# A nanobody against a putative Streptomyces regulator

Our target is a putative regulatory protein from Streptomyces, or possibly one domain of it.

Here is its sequence: MSEDALTRTINGRLERQAVLYDNAKSLRFIITEPVLRWRIVQPQMMAAQLDRIVSISRLSHVDIRIVPLRVQQHDIANHAFVIRDDRMVTVETVHAEVVVTDPRDVSLYVDKFEGFERAALAGDEMRNLIESIRNDFLREQETG

And here is the nanobody we start from: EVQLVESGGGLVQAGGSLRLSCVASGITVSRSMLAWYRQPPGNERDWVATIVGEKKEYADSVKGRFTVSRDNAKNTLYLQMNSLEPEDTATYYCWDVDNMIWGQGTLVTVSS

Predicted structure:
């Protein structure tokens, strides 16, 4: 009971997390393409972060999907959130963490996540997109 | 400071075997997510294998021929490469996923 089996995250941070190394858990991530392109560090480090995402995507218990910029979307992500076992949602705002446990509210987040999941690139298509973005940053580094 | 140093590359005939080593410092190999990548001449870096905990994952092109492993006492990651083919020719890199550190690489040339 104390170990969540499934975590679903949209536009959350793929920071160093001990949970990434726990093969007993299922982790699903959705990232929108603008987040991958948001230049918060130098191009070499942007490329390294993208390489890290690709590496994590190869773990069999991790599912990473990318919502591409060039395809018309029918929904807006609004903000990042984390759904835990369809039981609880957490939202990190600028000033506080918000915890949602009302089943009706949790189901709104589940529905939104599933909609983006259906629209997102997965597998090799997803990795190809990330690698293309990564190479754009590396070319920028080379030409200065 | 994390450092990864690959060795064991060289020239080998098709059908042959090589074992690559990646000696790590600044991390503990048994508790790290580590991977092997390779970069064929004139091409982009391709994923080969990943190890974390007891889990090992392989690219389809190397399954059954390559094995990733580690020796915790020597803090070393290995890649055993069997049944080598000319298309396996590449510079092979060790990658520390969490610290985002690449090794310097070791060249493997497979001749026909």
């Amino acid at each position: 009971m104390s170990e969540d089996a499934l975590t679903r995250t949209i536009n959350g941070r793929l920071e160093r997390q001990a949970v990434l190394y726990d093969n007993a858990k299922s982790l699903r991530f959705i990232i929108t393409e603008p987040v991958l392109r948001w230049r918060i560090v130098q191009p070499q480090m942007m490329a390294a972060q993208l390489d890290r995402i690709v590496s994590i995507s190869r773990l069999s218990h991790v599912d990473i999907r990318i919502v591409p910029l060039r395809v018309q979307q029918h929904d807006i992500a609004n903000h990042a959130f984390v759904i835990r076992d369809d039981r609880m949602v957490t939202v990190e705002t600028v000033h506080a963490e918000v915890v949602v446990t009302d089943p009706r509210d949790v189901s709104l987040y589940v529905d939104k996540f599933e909609g983006f999941e259906r629209a997102a690139l997965a597998g090799d298509e997803m990795r190809n997109l990330i690698e293309s973005i990564r190479n754009d940053f590396l070319r920028e580094q080379e030409t200065g | 400071e994390v450092q990864l140093v690959e060795s064991g590359g060289g020239l080998v005939q098709a059908g042959g075997s090589l074992r690559l080593s990646c000696v790590a410092s600044g991390i503990t190999v048994s508790r790290s997510m580590l991977a092997w990548y390779r970069q064929p001449p004139g091409n982009e870096r391709d994923w080969v294998a990943t190890i974390v905990g007891e889990k090992k994952e392989y690219a389809d092109s190397v399954k059954g021929r390559f094995t990733v492993s580690r020796d915790n006492a020597k803090n070393t990651l290995y890649l055993q490469m069997n049944s080598l083919e000319p298309e396996d020719t590449a510079t092979y890199y060790c990658w520390d996923v969490d610290n985002m550190i690449w090794g310097q690489g070791t060249l493997v040339t497979v001749s026909s």

The site is mostly helical. It takes in the target's Gln17 and Tyr21, a stretch comprising Ala48, Gln49, Asp51, Arg52, Ser55, Ile56 and Arg58, and, further along the chain, Arg134. Leu59 and Ser60 lie in a loop. Numbering is sequential along each chain, with no antibody scheme applied.

Every structure and outcome here is computed, not measured: each effect comes from comparing how predicted interfaces score. We make each substitution on the best design so far, which we call the reference.

## The CDR3 loop

We begin with D98N. The binder's Asp98 forms a salt bridge with the target's Arg52, hydrogen bonds to Tyr21, and rests against Arg16, to which its backbone also bonds. The design scores level with the reference, so we keep aspartate. Asn98 has only a hydrogen bond to Arg52, which suggests that the negative charge is dispensable.

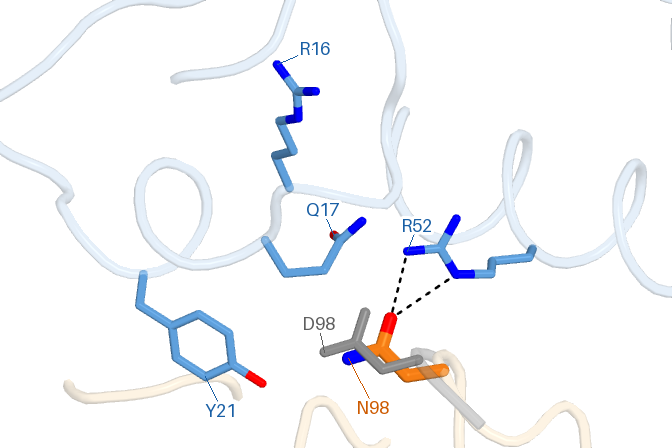
D98N, with the old side chain in gray, the new one in orange, and the target's Arg16, Gln17, Tyr21 and Arg52 in blue. Here and below, any dashes link polar atoms that lie close in one sampled model; the discussion ignores those that don't recur across predictions.

Further along the loop comes M100I. The binder's Met100 lies across the target's Ala48, Gln49 and Arg52. This design scores below the reference, and its placement on the target is uncertain. Perhaps flexible methionine follows the helix surface in a way that shorter, branched isoleucine cannot.

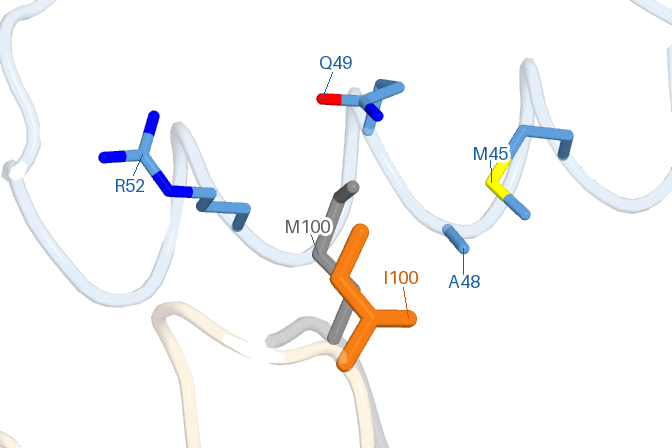
M100I beside the target's Met45, Ala48, Gln49 and Arg52.

## Around the target's Tyr21

Now to CDR1 and M33F. The binder's Met33 sits against a largely nonpolar patch made of the target's Tyr21, Ser55, Ile56 and Leu59. The design scores above the reference, and we carry Phe33 forward. Its partners are unchanged, so the likely gain is in fit, with a broad, rigid ring covering the patch more fully.

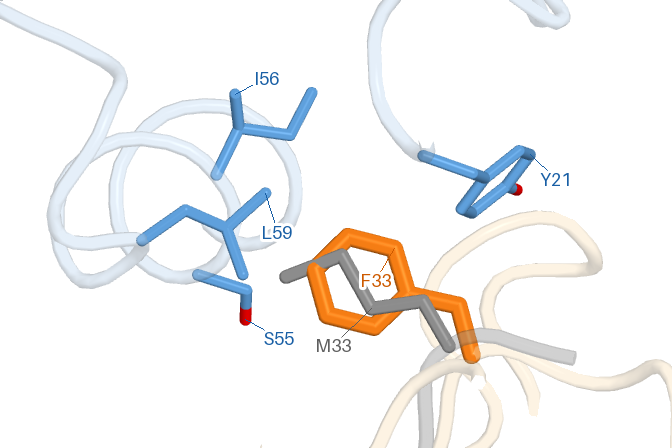
M33F among the target's Tyr21, Ser55, Ile56 and Leu59.

In CDR2, V52P replaces a binder valine that touches the target's Tyr21. The score is about the same, and valine stays. Pro52 meets the target's Leu59 instead, apparently trading one small nonpolar contact for another.

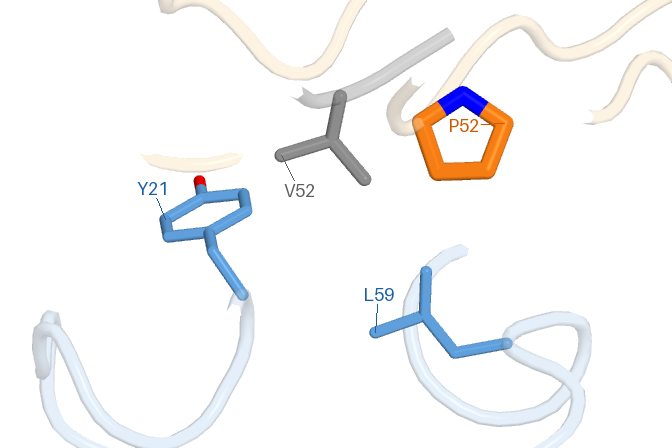
V52P with the target's Tyr21 and Leu59.

What about D98R? In the current reference, the binder's Asp98 hydrogen bonds to the target's Tyr21 and pairs with Arg52. The result falls below the reference. Arg98 only grazes Arg52, although the backbone of the binder's Val97 gains a hydrogen bond to that residue. Since neutral asparagine is tolerated, the probable trouble is arginine's length, its positive charge beside another arginine, or both.

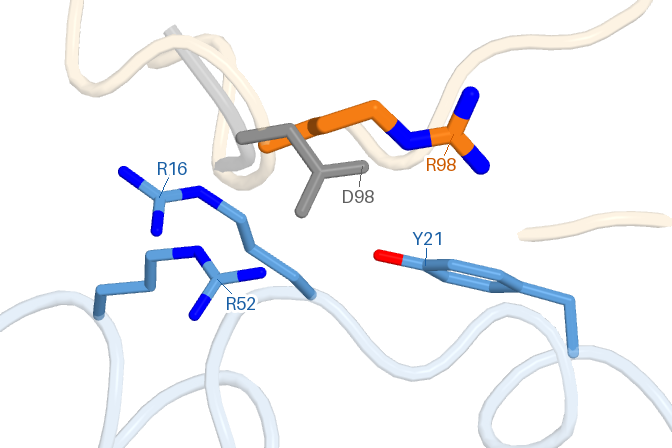
D98R near the target's Arg16, Tyr21 and Arg52.

Next, F33E puts a glutamate where the binder's ring covers the target's Tyr21, Ser55, Ile56 and Leu59. This scores far below the reference. No reliable arrangement of the complex emerges, so we have no contacts to read. A charge is costly to take out of water, and this patch probably offers little in return.

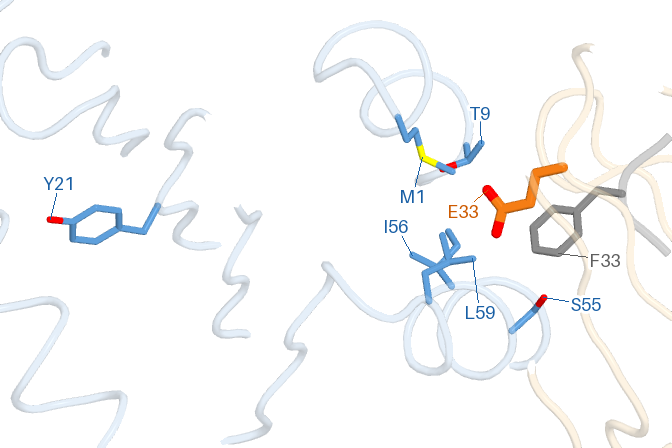
F33E, with target residues including Tyr21, Ser55, Ile56 and Leu59.

F33N exchanges the same ring, on the same patch, for a small neutral amide. It comes in below the reference. Asn33 touches the target's Tyr21 and hydrogen bonds to it, but leaves the rest of the patch. The new bond seems not to repay the lost nonpolar coverage.

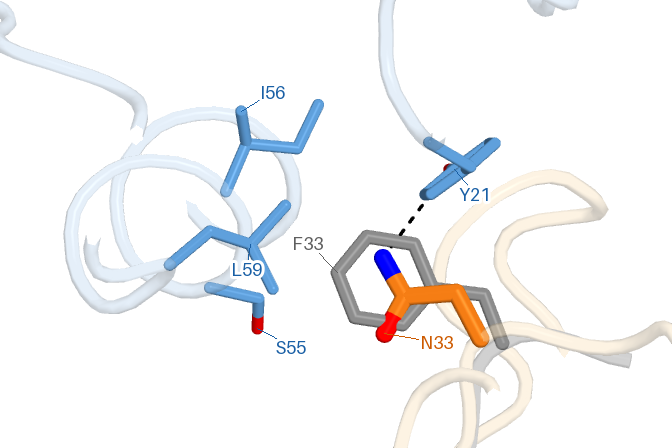
F33N facing the target's Tyr21, Ser55, Ile56 and Leu59.

## CDR2 and neighboring CDR1

With T50E we change a CDR2 threonine that has no consistent contact with the target. The design scores above the reference and replaces it, so Glu50 joins Phe33. The glutamate lies against the target's Arg58 and forms a salt bridge with it, while the binder's Trp95 loses its hydrogen bond to the target's Ser55. Reaching a complementary charge plausibly outweighs that loss.

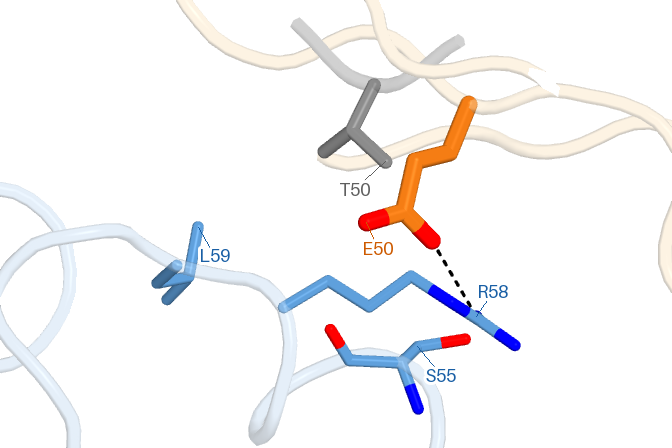
T50E alongside the target's Ser55, Arg58 and Leu59.

V52F enlarges the binder's Val52, which leans on the target's Tyr21. We see no real change in score and retain valine. Phe52 touches that same tyrosine. With proline also tolerated, this position seems fairly indifferent to the shape of its nonpolar side chain.

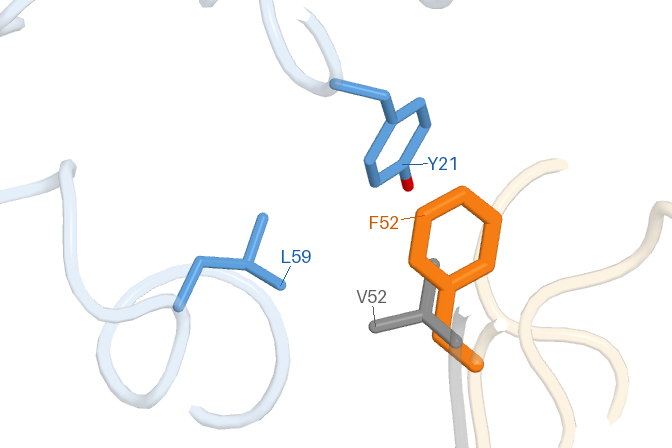
V52F next to the target's Tyr21 and Leu59.

Back in CDR1 we have F33R, where the binder's Phe33 now contacts the target's Tyr21, Ser55 and Leu59. The score lands far below the reference, and the nanobody cannot be placed with confidence. Taken with the glutamate result, this suggests that the patch disfavors a charge of either sign.

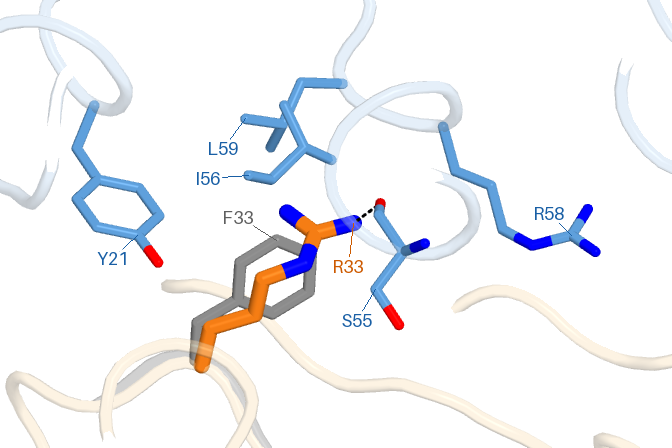
F33R with the target's Tyr21, Ser55, Ile56, Arg58 and Leu59.

F33N then returns, replacing that ring with Glu50 now present. The design scores below the reference. Asn33 again touches and hydrogen bonds to the target's Tyr21, and the binder's Val52 picks up the target's Leu59. Those contacts apparently cannot stand in for the ring.

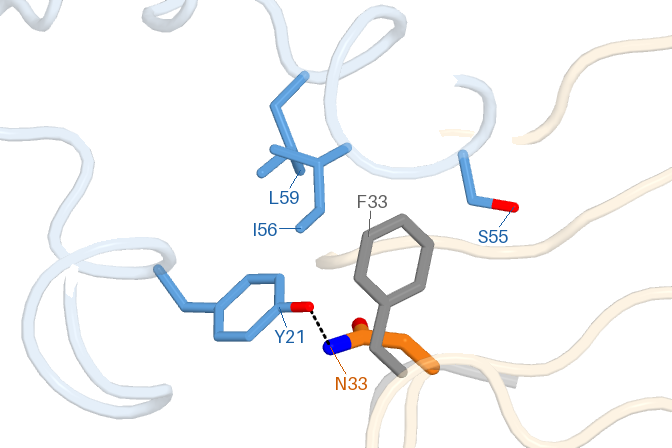
F33N, shown with the target's Tyr21, Ser55, Ile56 and Leu59.

Consider E50P, at the binder glutamate that pairs with the target's Arg58. This one scores far below the reference. Pro50 touches the target's Leu59, and the salt bridge is gone. Elsewhere, the binder's Phe33 leaves the target's Ser55, and its framework Glu44 loses the target's Asn135 and a salt bridge to Arg139. The binder's Tyr37, Val52 and Lys55 gain contacts with the target's Ser55, Leu59 and Asn23, respectively. Such scattered changes suggest that proline, which constrains the backbone, may shift how the nanobody sits as well as removing a charge.

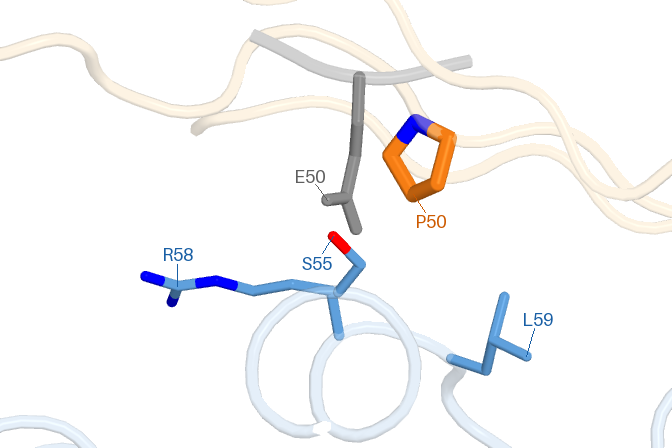
E50P near the target's Ser55, Arg58 and Leu59.

## Where CDR3 and CDR1 meet the helices

V97I adds one carbon to a CDR3 valine that nestles against the target's Arg52 and Ser55. It scores below the reference. Ile97 has the same partners, so the contacts do not explain the drop. There may simply be little spare room.

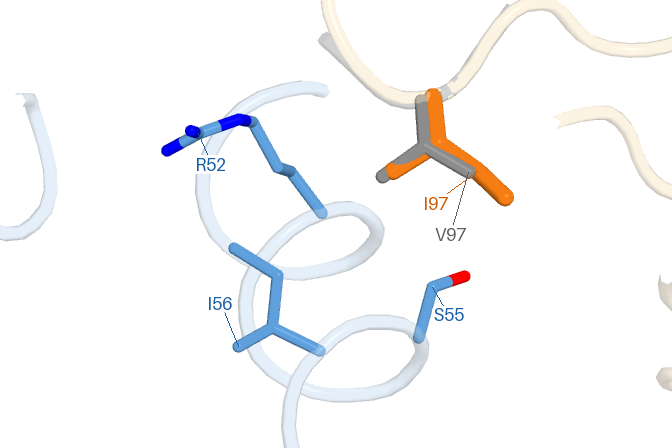
V97I by the target's Arg52, Ser55 and Ile56.

We revisit D98N, with the binder's Asp98 now touching the target's Gln17 and forming a salt bridge with Arg52. The design roughly ties with the reference, and aspartate remains. Asn98 contacts Gln17 and Tyr21 and hydrogen bonds to Tyr21 and Arg52. An amide of similar size seems to serve as well as the acid.

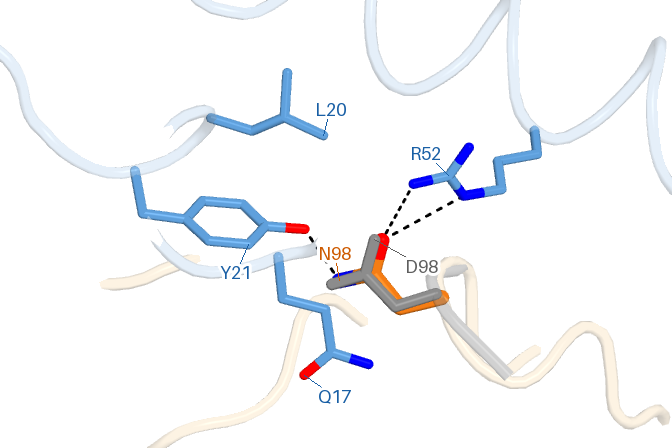
D98N among the target's Gln17, Leu20, Tyr21 and Arg52.

In CDR1, S32W puts tryptophan in place of a serine with no lasting target contact. The design scores above the reference, so Trp32 is carried forward. Its ring lies against the target's Gln17 and Tyr21. The binder's Val52 also reaches the target's Leu59, and its Trp95 regains the hydrogen bond to Ser55.

In the framework, the binder's Glu44 loses the target's Asn135 and Arg139, while its Arg45 gives up a backbone hydrogen bond to the target's Arg134 and sits close to that like charge. The added aromatic coverage probably outweighs these costs.

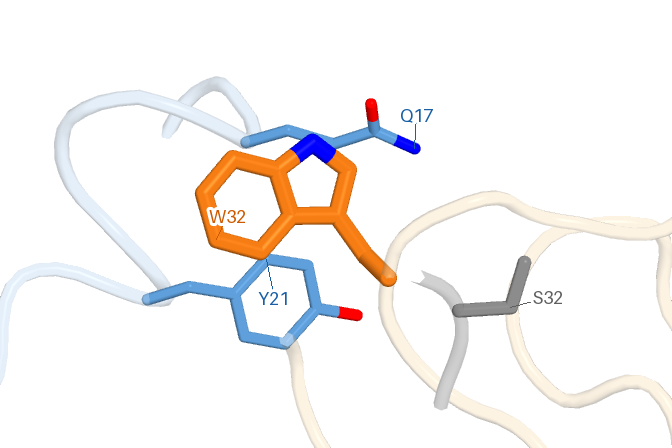
S32W with the target's Gln17 and Tyr21.

D98W brings a tryptophan into CDR3, where the binder's Asp98 now touches the target's Gln17 and Tyr21 and hydrogen bonds to the latter. Here the score is below the reference. Trp98 keeps those interactions and adds the target's Leu20 and Ile56, and the backbones of the binder's Arg31 and Phe33 gain hydrogen bonds to Tyr21. But Trp32 and Phe33 no longer rest against that tyrosine. The new ring likely crowds its neighbors off a surface they already cover well.

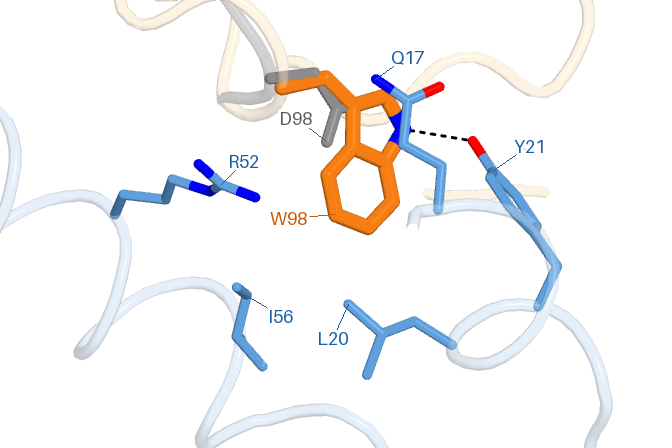
D98W amid the target's Gln17, Leu20, Tyr21, Arg52 and Ile56.

V97L changes the binder valine that meets the target's Arg52 and Ser55. The design scores far below the reference, and the prediction settles on no trustworthy placement. Isoleucine and leucine are both larger than valine, so a tight space would fit both results, with leucine's more distant branch perhaps harder to accommodate.

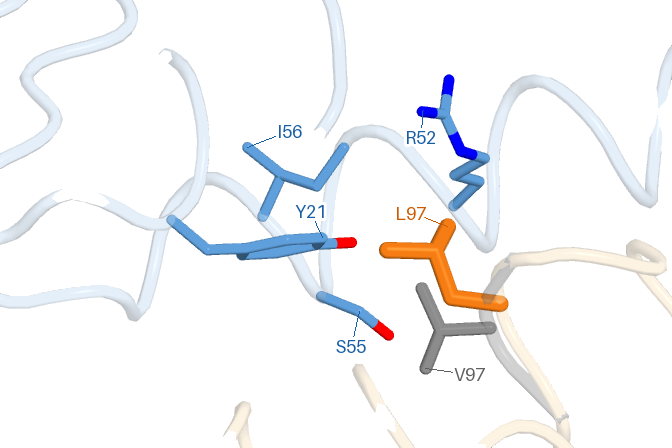
V97L laid onto the reference's pose, with the target's Tyr21, Arg52, Ser55 and Ile56.

## The whole interface

The best design is M33F+T50E+S32W. It scores far above the starting nanobody, and its interface is predicted with moderate confidence.

Its sequence is: EVQLVESGGGLVQAGGSLRLSCVASGITVSRWFLAWYRQPPGNERDWVAEIVGEKKEYADSVKGRFTVSRDNAKNTLYLQMNSLEPEDTATYYCWDVDNMIWGQGTLVTVSS

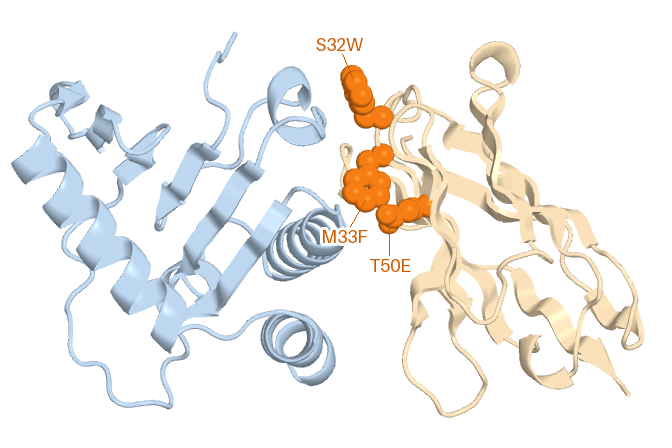
The final complex, with the target in pale blue, the binder in pale orange, and side chains that differ from the start as orange spheres.

So what does this target want? The predictions favor aromatic side chains in CDR1: Trp32 against the target's Gln17 and Tyr21, and Phe33 across Tyr21, Ser55, Ile56 and Leu59. In CDR2 they favor glutamate at position 50, although its salt bridge to the target's Arg58 is not among the final design's contacts, so that explanation is tentative. Binder position 52 accepts valine, proline or phenylalanine.

In CDR3 they favor compact valine at 97, a small polar residue such as aspartate or asparagine at 98, and flexible methionine at 100. The binder's Trp47, Trp95 and Trp102 also line the target's helix from Ala48 to Arg58, though no substitution tests them.

For predicted binding, the things to avoid in the binder are a charge or a small polar residue at 33, proline at 50, extra bulk at 97 or 98, and isoleucine at 100.